# Nanobody design against a cyclase

The target is a cyclase from Actinomycetes bacterium.

Target sequence: MITLFIRHGVNDFDSFKKGYDDLKPIRDKLGVLKDAMYTEVGNENNITVTHTFATQELVDNFLTSSELQAAVNDLGVIADSFTAVITEQV

Starting nanobody sequence: QVQLVESGGGLVQPGGSLRLSCAASGFTLRRHFMSWVRQAPGEGFEWVSSITSTGKTGDGDSAKGRFTTSRDDAKNTLYLQMSNLQPEDTGVYYCATAPFAFGRGPDSSWGQGTQVTVSS

Computed backbone of the complex, before any changes:
């Protein structure tokens, strides 16, 4: 099981949350088994999301999807704050 | 120290070709997800292409059919072969360990960029 941890800022949480939720069909198609969203305590504009995949190959497919890349550009992510880490449970 | 250095940019006429290089030091490039990202003047970053540790590539709409991403493991170098260049391809091209066009956070490594100018 591989979990992609993504952290970034947003300008408007409600708009981001709505756009993120609208992308669930694309995430499901790309093999995301489980997703979760968190805000920093005391700062709702600092977002962490997790996406769990069965394999590293599915993570690679997710990250190279032009459909997803195009859709994410419209979510209002603060680019200089974005990080992503590919993890496995120990 | 982790470093990424782009080169190979320049002035080219419409329809022309360029090959960009990204030399990596301080880490093994093959073990990382690598991307080419570009920025036109006054605009945001645009994802151009990526290559995975297994060699799978993904291309943005602007690159599809015209640009090829590859890497040379022996030289620890990432390449972007660009063909049929047009004025809208003008911008600064970066290589990065970021998975998306906007992954410039503190955990990603980015090069200084190389300027590509397509003009008659």
């Amino acid at each position: 099981m591989i979990t992609l941890f993504i952290r970034h800022g947003v300008n408007d949480f409600d708009s981001f949350k709505k756009g993120y939720d609208d992308l669930k069909p694309i995430r499901d198609k790309l093999g995301v088994l489980k997703d979760a969203m968190y805000t920093e305590v005391g700062n709702e504009n600092n977002i962490t999301v997790t996406h769990t995949f069965a394999t590293q190959e599915l993570v690679d497919n997710f990250l190279t999807s032009s459909e997803l890349q195009a859709a994410v550009n419209d979510l209002g992510v603060i680019a200089d704050s974005f990080t992503a880490v590919i993890t496995e449970q120990v | 120290q982790v470093q990424l250095v782009e080169s190979g940019g320049g002035l080219v006429q419409p329809g022309g070709s360029l090959r960009l290089s990204c030399a990596a030091s301080g880490f093994t490039l093959r073990r990382h997800f690598m991307s080419w990202v570009r920025q036109a003047p006054g605009e945001g970053f645009e994802w151009v292409s990526s290559i995975t540790s297994t060699g799978k590539t993904g291309d943005g709409d602007s690159a599809k059919g015209r640009f090829t991403t590859s890497r040379d493991d022996a030289k620890n170098t990432l390449y972007l072969q660009m063909s049929n260049l047009q004025p809208e391809d003008t911008g600064v091209y970066y290589c990065a360990t970021a998975p998306f066009a906007f992954g410039r956070g503190p955990d990603s490594s980015w090069g200084q960029g190389t300027q590509v100018t397509v003009s008659s």

However plausible they look, the structures and binding effects described here are computed predictions, not measurements.

## CDR3 and the edge of CDR2

Relative to the running best, here the starting nanobody, R104V seems to leave predicted complex formation unaffected. In CDR3, R104 only grazes target A79, D80 and F82, and valine lies just as lightly against D80, S81 and F82. Binder A101 gains a backbone hydrogen bond with target L63, while P99 and F100 lose contacts with target Q69, and F102 with target A79. These shifts may offset one another, and the swap is not kept.

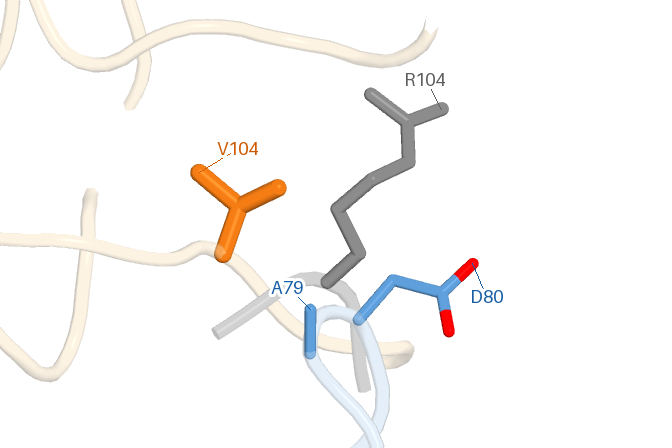
R104V near target A79 and D80, with the old side chain in gray, the new one in orange and target residues in blue. In every panel, a dashed line is a polar contact in that particular model; some don't hold up in repeat predictions, and the text doesn't count them.

There is reason to expect that G58Q makes binding weaker. G58, in CDR2, just brushes target T64, and with glutamine there the complex cannot be modelled reliably. The site may lack room for a side chain, or the backbone may need a shape that glycine adopts most easily. G58 stays.

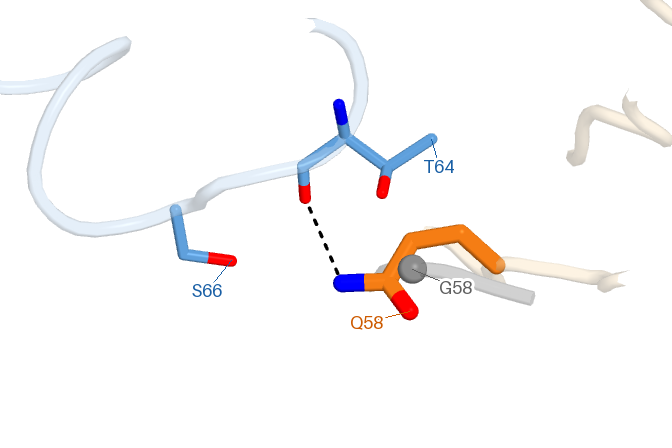
G58Q shown with target T64 and S66.

When G103I is applied, predicted binding should persist about unchanged. The CDR3 glycine skims target A79 and F82, whereas isoleucine rests against the F82 ring, and binder R104 and G105 gain backbone hydrogen bonds with target A79. The added contacts bring no clear benefit, and the swap is set aside.

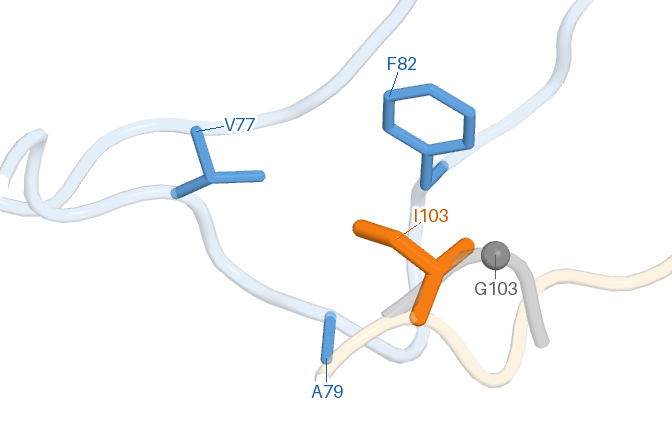
G103I beside target V77, A79 and F82.

Were the binder to take on G58N, the expected result would be a loss of binding strength. Glycine's faint contact with target T64 gives way to an uncertain placement of the nanobody. Asparagine is shorter than glutamine, so trimming the amide side chain apparently does not solve the problem. The starting design remains the running best.

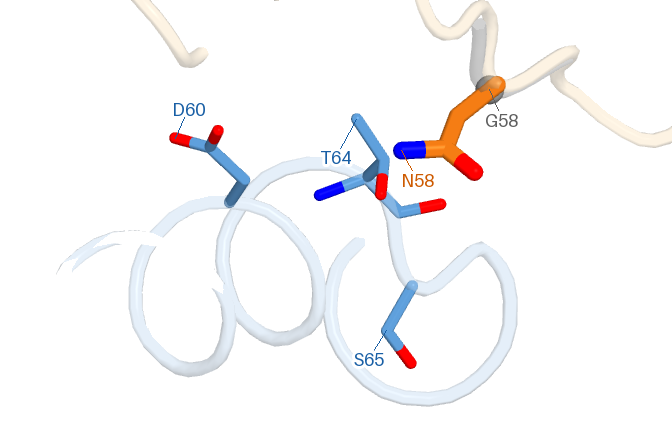
G58N laid onto the earlier design's pose, with target D60, T64 and S65.

## CDR3 at the target's strands, with CDR1 and CDR2

Should R30S+P99M be made, recognition of the target is predicted to improve greatly. Position 30, in CDR1, makes no lasting contact as either arginine or serine. In CDR3, P99 lies against target L63 and A84 and hydrogen-bonds through its backbone to target Q69. Methionine keeps all of this and also reaches I86 on a target strand, while binder F100 gains contact with target V72.

A long, flexible, nonpolar side chain suits this hydrophobic patch between helix and strand. That makes P99M the likelier cause, although neither swap is tested alone. Both are carried forward in the new running best.

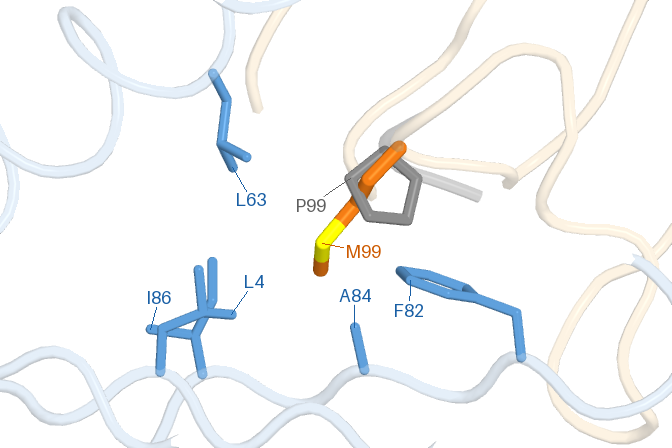
P99M among target L4, L63, F82, A84 and I86.

Computationally, the binder carrying T57H+G105Y binds far less favorably than the running best. T57, in CDR2, has only a glancing contact with target T64, while the backbone of G105, in CDR3, hydrogen-bonds with those of target A79 and F82. The new design yields no dependable structure of the complex. A bulky tyrosine could disrupt that close backbone pairing, but the histidine may also contribute. Neither is kept.

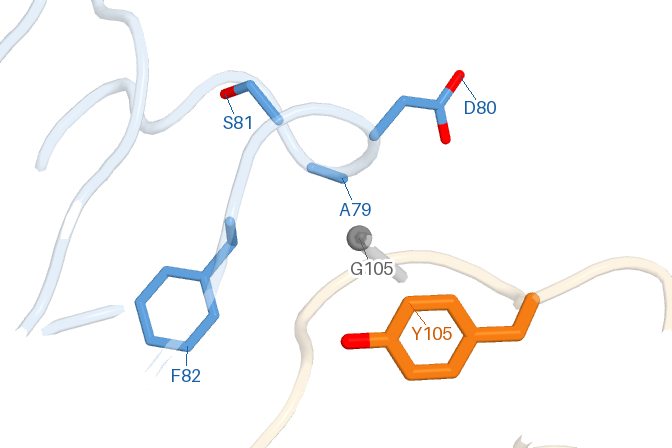
G105Y laid onto the earlier design's pose, with target A79, D80, S81 and F82.

Relative to the running best, G58S seems to strongly disfavor complex formation in the prediction. Where glycine sits lightly by target T64, even a small serine leaves the binding arrangement unresolved. This strengthens the inference that the position needs glycine itself, for its size or its backbone freedom, and G58 is retained.

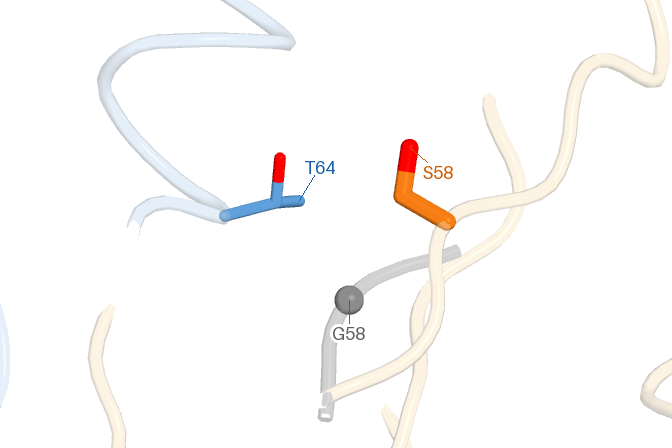
G58S next to target T64.

There is reason to expect that D107A makes binding much weaker. D107, in CDR3, leans on T83 in a target strand, and the alanine design cannot be placed on the target with confidence. Alanine has less reach and no polar group, so it may give up both that contact and some support for the loop's shape. The aspartate stays.

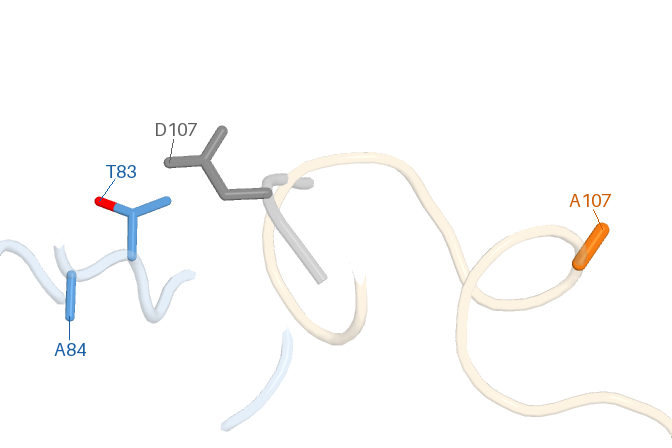
D107A laid onto the earlier design's pose, with target T83 and A84.

When T52H+M99Y is applied, the modelled hold on the target should weaken sharply. In CDR2, histidine touches and hydrogen-bonds to target D60 just as threonine does. Y99 keeps the contacts with target L63 and A84 and the backbone bond to Q69, but loses I86. A rigid ring may fit this patch less well than methionine's flexible chain, though the paired swaps leave the cause open. Both are dropped.

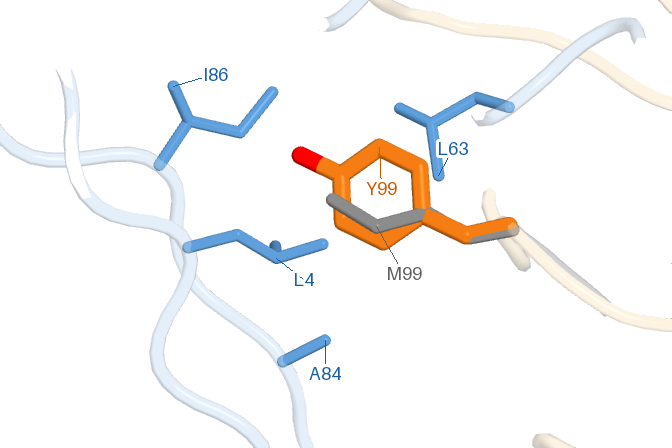
M99Y with target L4, L63, A84 and I86.

Were the binder to take on F33I, the predicted result would be an improvement in binding. This CDR1 position rests on L63 in a target helix both before and after, and binder M99 now also reaches target L4. The smaller, branched isoleucine may preserve the hydrophobic contact while letting methionine settle further toward the strands. F33I joins the running best.

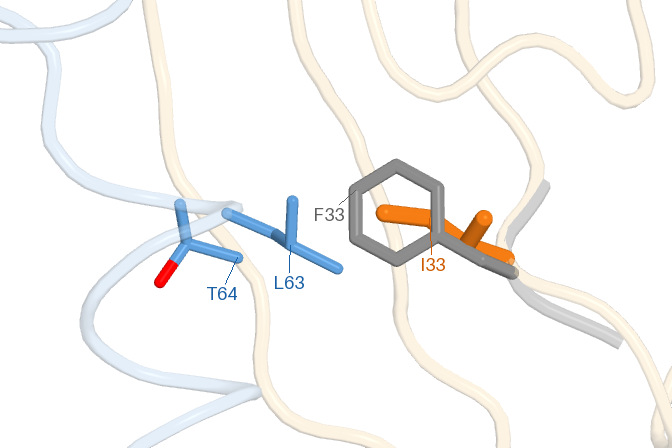
F33I beside target L63 and T64.

Should G58Y+D107E be made, recognition of the target is expected to deteriorate severely. In the running best, G58 grazes target T64, while D107 lies against target T83 and hydrogen-bonds to the backbone of A84. No trustworthy pose emerges after the swaps. The earlier designs at position 58 make tyrosine a natural suspect, but the effect of the longer glutamate cannot be separated from it. Neither is adopted.

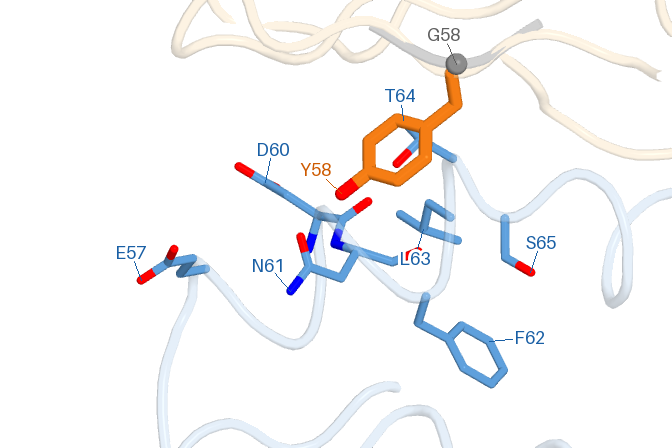
G58Y laid onto the earlier design's pose, with target residues including D60, N61, L63 and T64.

## CDR3 around target F82 and CDR2 along the helix

Computationally, the binder carrying G103D binds favorably compared with the running best. Glycine hardly meets target A79 and F82, whereas aspartate sits against F82. Elsewhere, binder F100 loses contact with target L63, F102 loses target N73, and G105 loses its backbone bond with target F82.

The contacts do not explain the gain, especially as isoleucine also reaches F82, in an earlier background, without benefit. Aspartate might favor the loop's turn or suit a partly exposed site. G103D is carried forward.

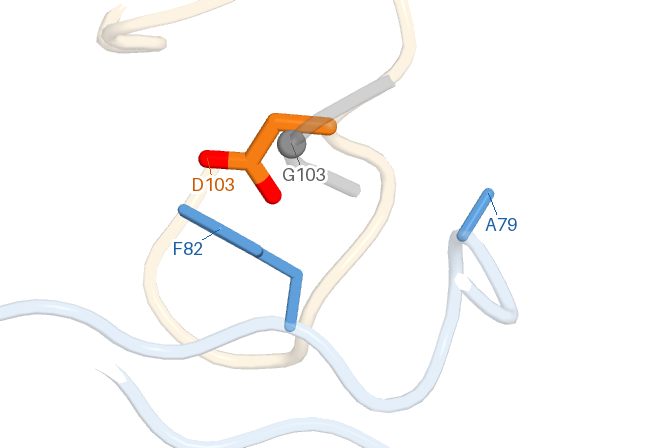
G103D near target A79 and F82.

Relative to the running best, M99S seems to heavily disfavor the modelled complex. Methionine spans target L4, L63, A84 and I86, with a backbone bond to Q69, while serine meets only target F82. Binder A98 picks up F82 as F102 loses it. In the framework, W47 loses target T64, and binder D61 loses its hydrogen bond to target S66. A short polar side chain probably leaves the hydrophobic patch unfilled and lets the nanobody shift. M99 stays.

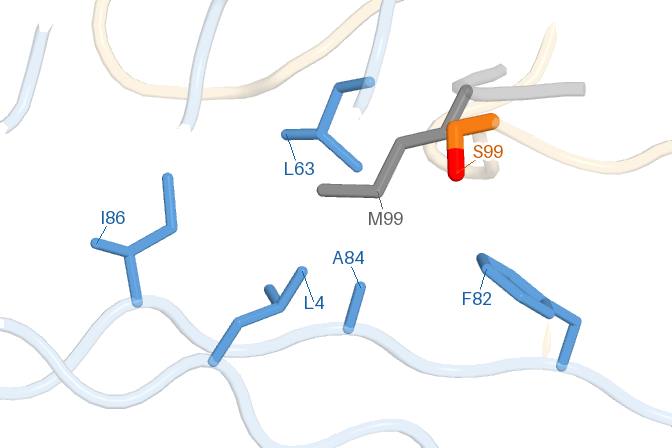
M99S among target L4, L63, F82, A84 and I86.

There is reason to expect that K56R makes binding neither stronger nor weaker. In CDR2, either side chain lies along target D60, N61 and T64, and arginine adds a hydrogen bond to N61. Both offer a positive charge near the acidic D60, and the extra bond may do little more than replace one with water. The running best keeps lysine.

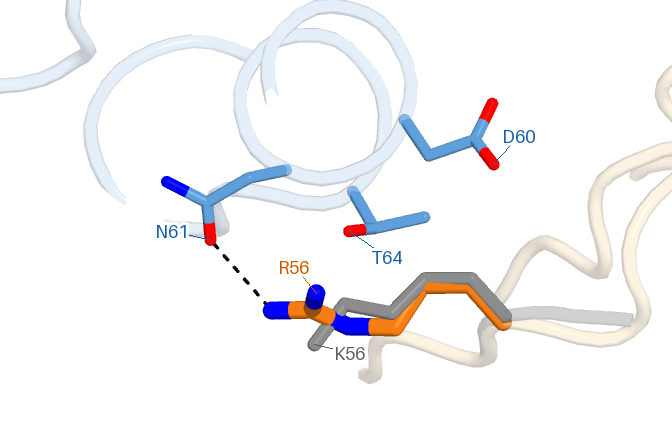
K56R alongside target D60, N61 and T64.

When F100M is applied, predicted binding should weaken. The CDR3 phenylalanine covers target Q69, V72 and F82, of which methionine retains only V72. Binder K56 also loses target T64, and M99 loses target L4. The broad, rigid ring seems to bridge the target's helix and loop in a way that a slimmer chain cannot, and F100 is retained.

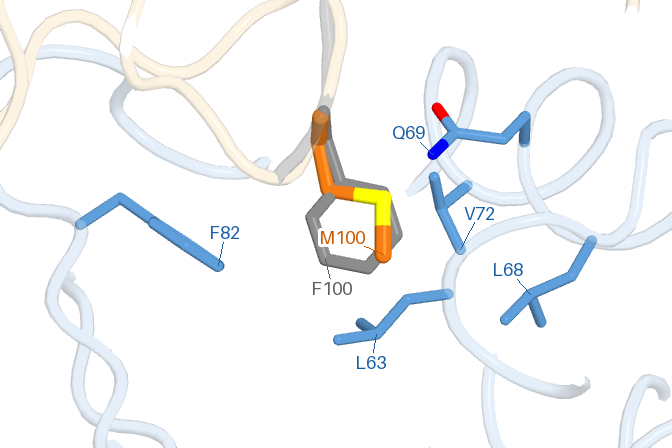
F100M with target L63, L68, Q69, V72 and F82.

Were the binder to take on D107Q, the computed result would be essentially no change in binding. In this running best, D107 only skims target T83. Glutamine sits more closely against it and hydrogen-bonds to the backbone of target A84, without a clear gain. Taken with D107A, this suggests that a polar side chain with some reach matters more than negative charge. The swap is not kept.

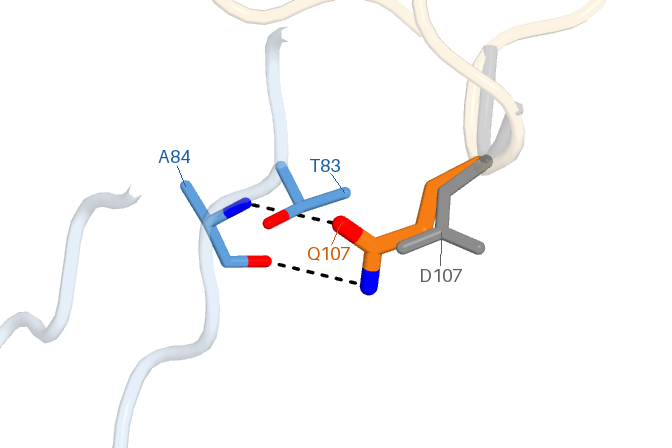
D107Q beside target T83 and A84.

## The whole interface

The best design overall carries R30S+F33I+P99M+G103D. It is predicted to bind far better than the starting nanobody, and its interface is modelled with confidence.

Final sequence: QVQLVESGGGLVQPGGSLRLSCAASGFTLSRHIMSWVRQAPGEGFEWVSSITSTGKTGDGDSAKGRFTTSRDDAKNTLYLQMSNLQPEDTGVYYCATAMFAFDRGPDSSWGQGTQVTVSS

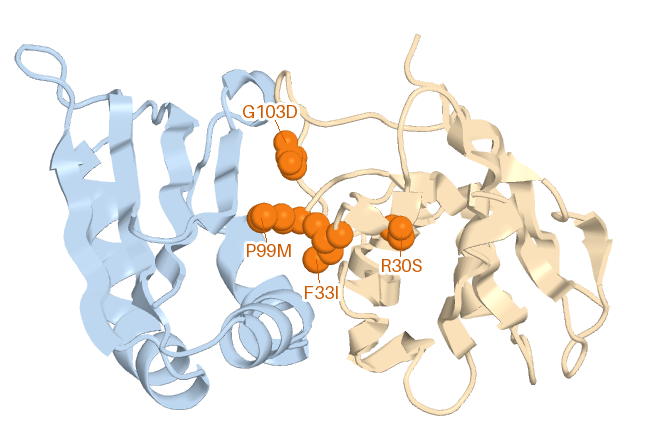
The final complex, with the target in pale blue, the binder in pale orange and the side chains that differ from the start as orange spheres.

The predictions favor a binder whose CDR3 covers the target's hydrophobic surface. Position 99 does best with a long, flexible, nonpolar methionine, which reaches target L4, L63, A84 and I86. An aromatic ring at 100 spans target Q69, V72 and F82, and a compact isoleucine at 33 is preferred to phenylalanine against target L63. Binder F102, never varied, adds contact with target V72, V77 and F82.

Around that core, the predictions favor aspartate at 103 and accept aspartate or glutamine at 107 and lysine or arginine at 56. The backbones of binder R104 and G105 pair with target A79, and P106 rests on target T83. Binder T52 and T54 offer hydrogen bonds to target D60. From the framework, W47 lies across target T64, S65, S66 and Q69, and D61 hydrogen-bonds to target S66.

The predictions argue against replacing binder G58, and against serine at 99, methionine at 100 or alanine at 107. Tyrosine at 99 or 105 is also suspect, though each appears only alongside another swap. Added contacts at the rim do not by themselves promise stronger predicted binding, and the favored designs keep the hydrophobic patch filled and glycine at position 58.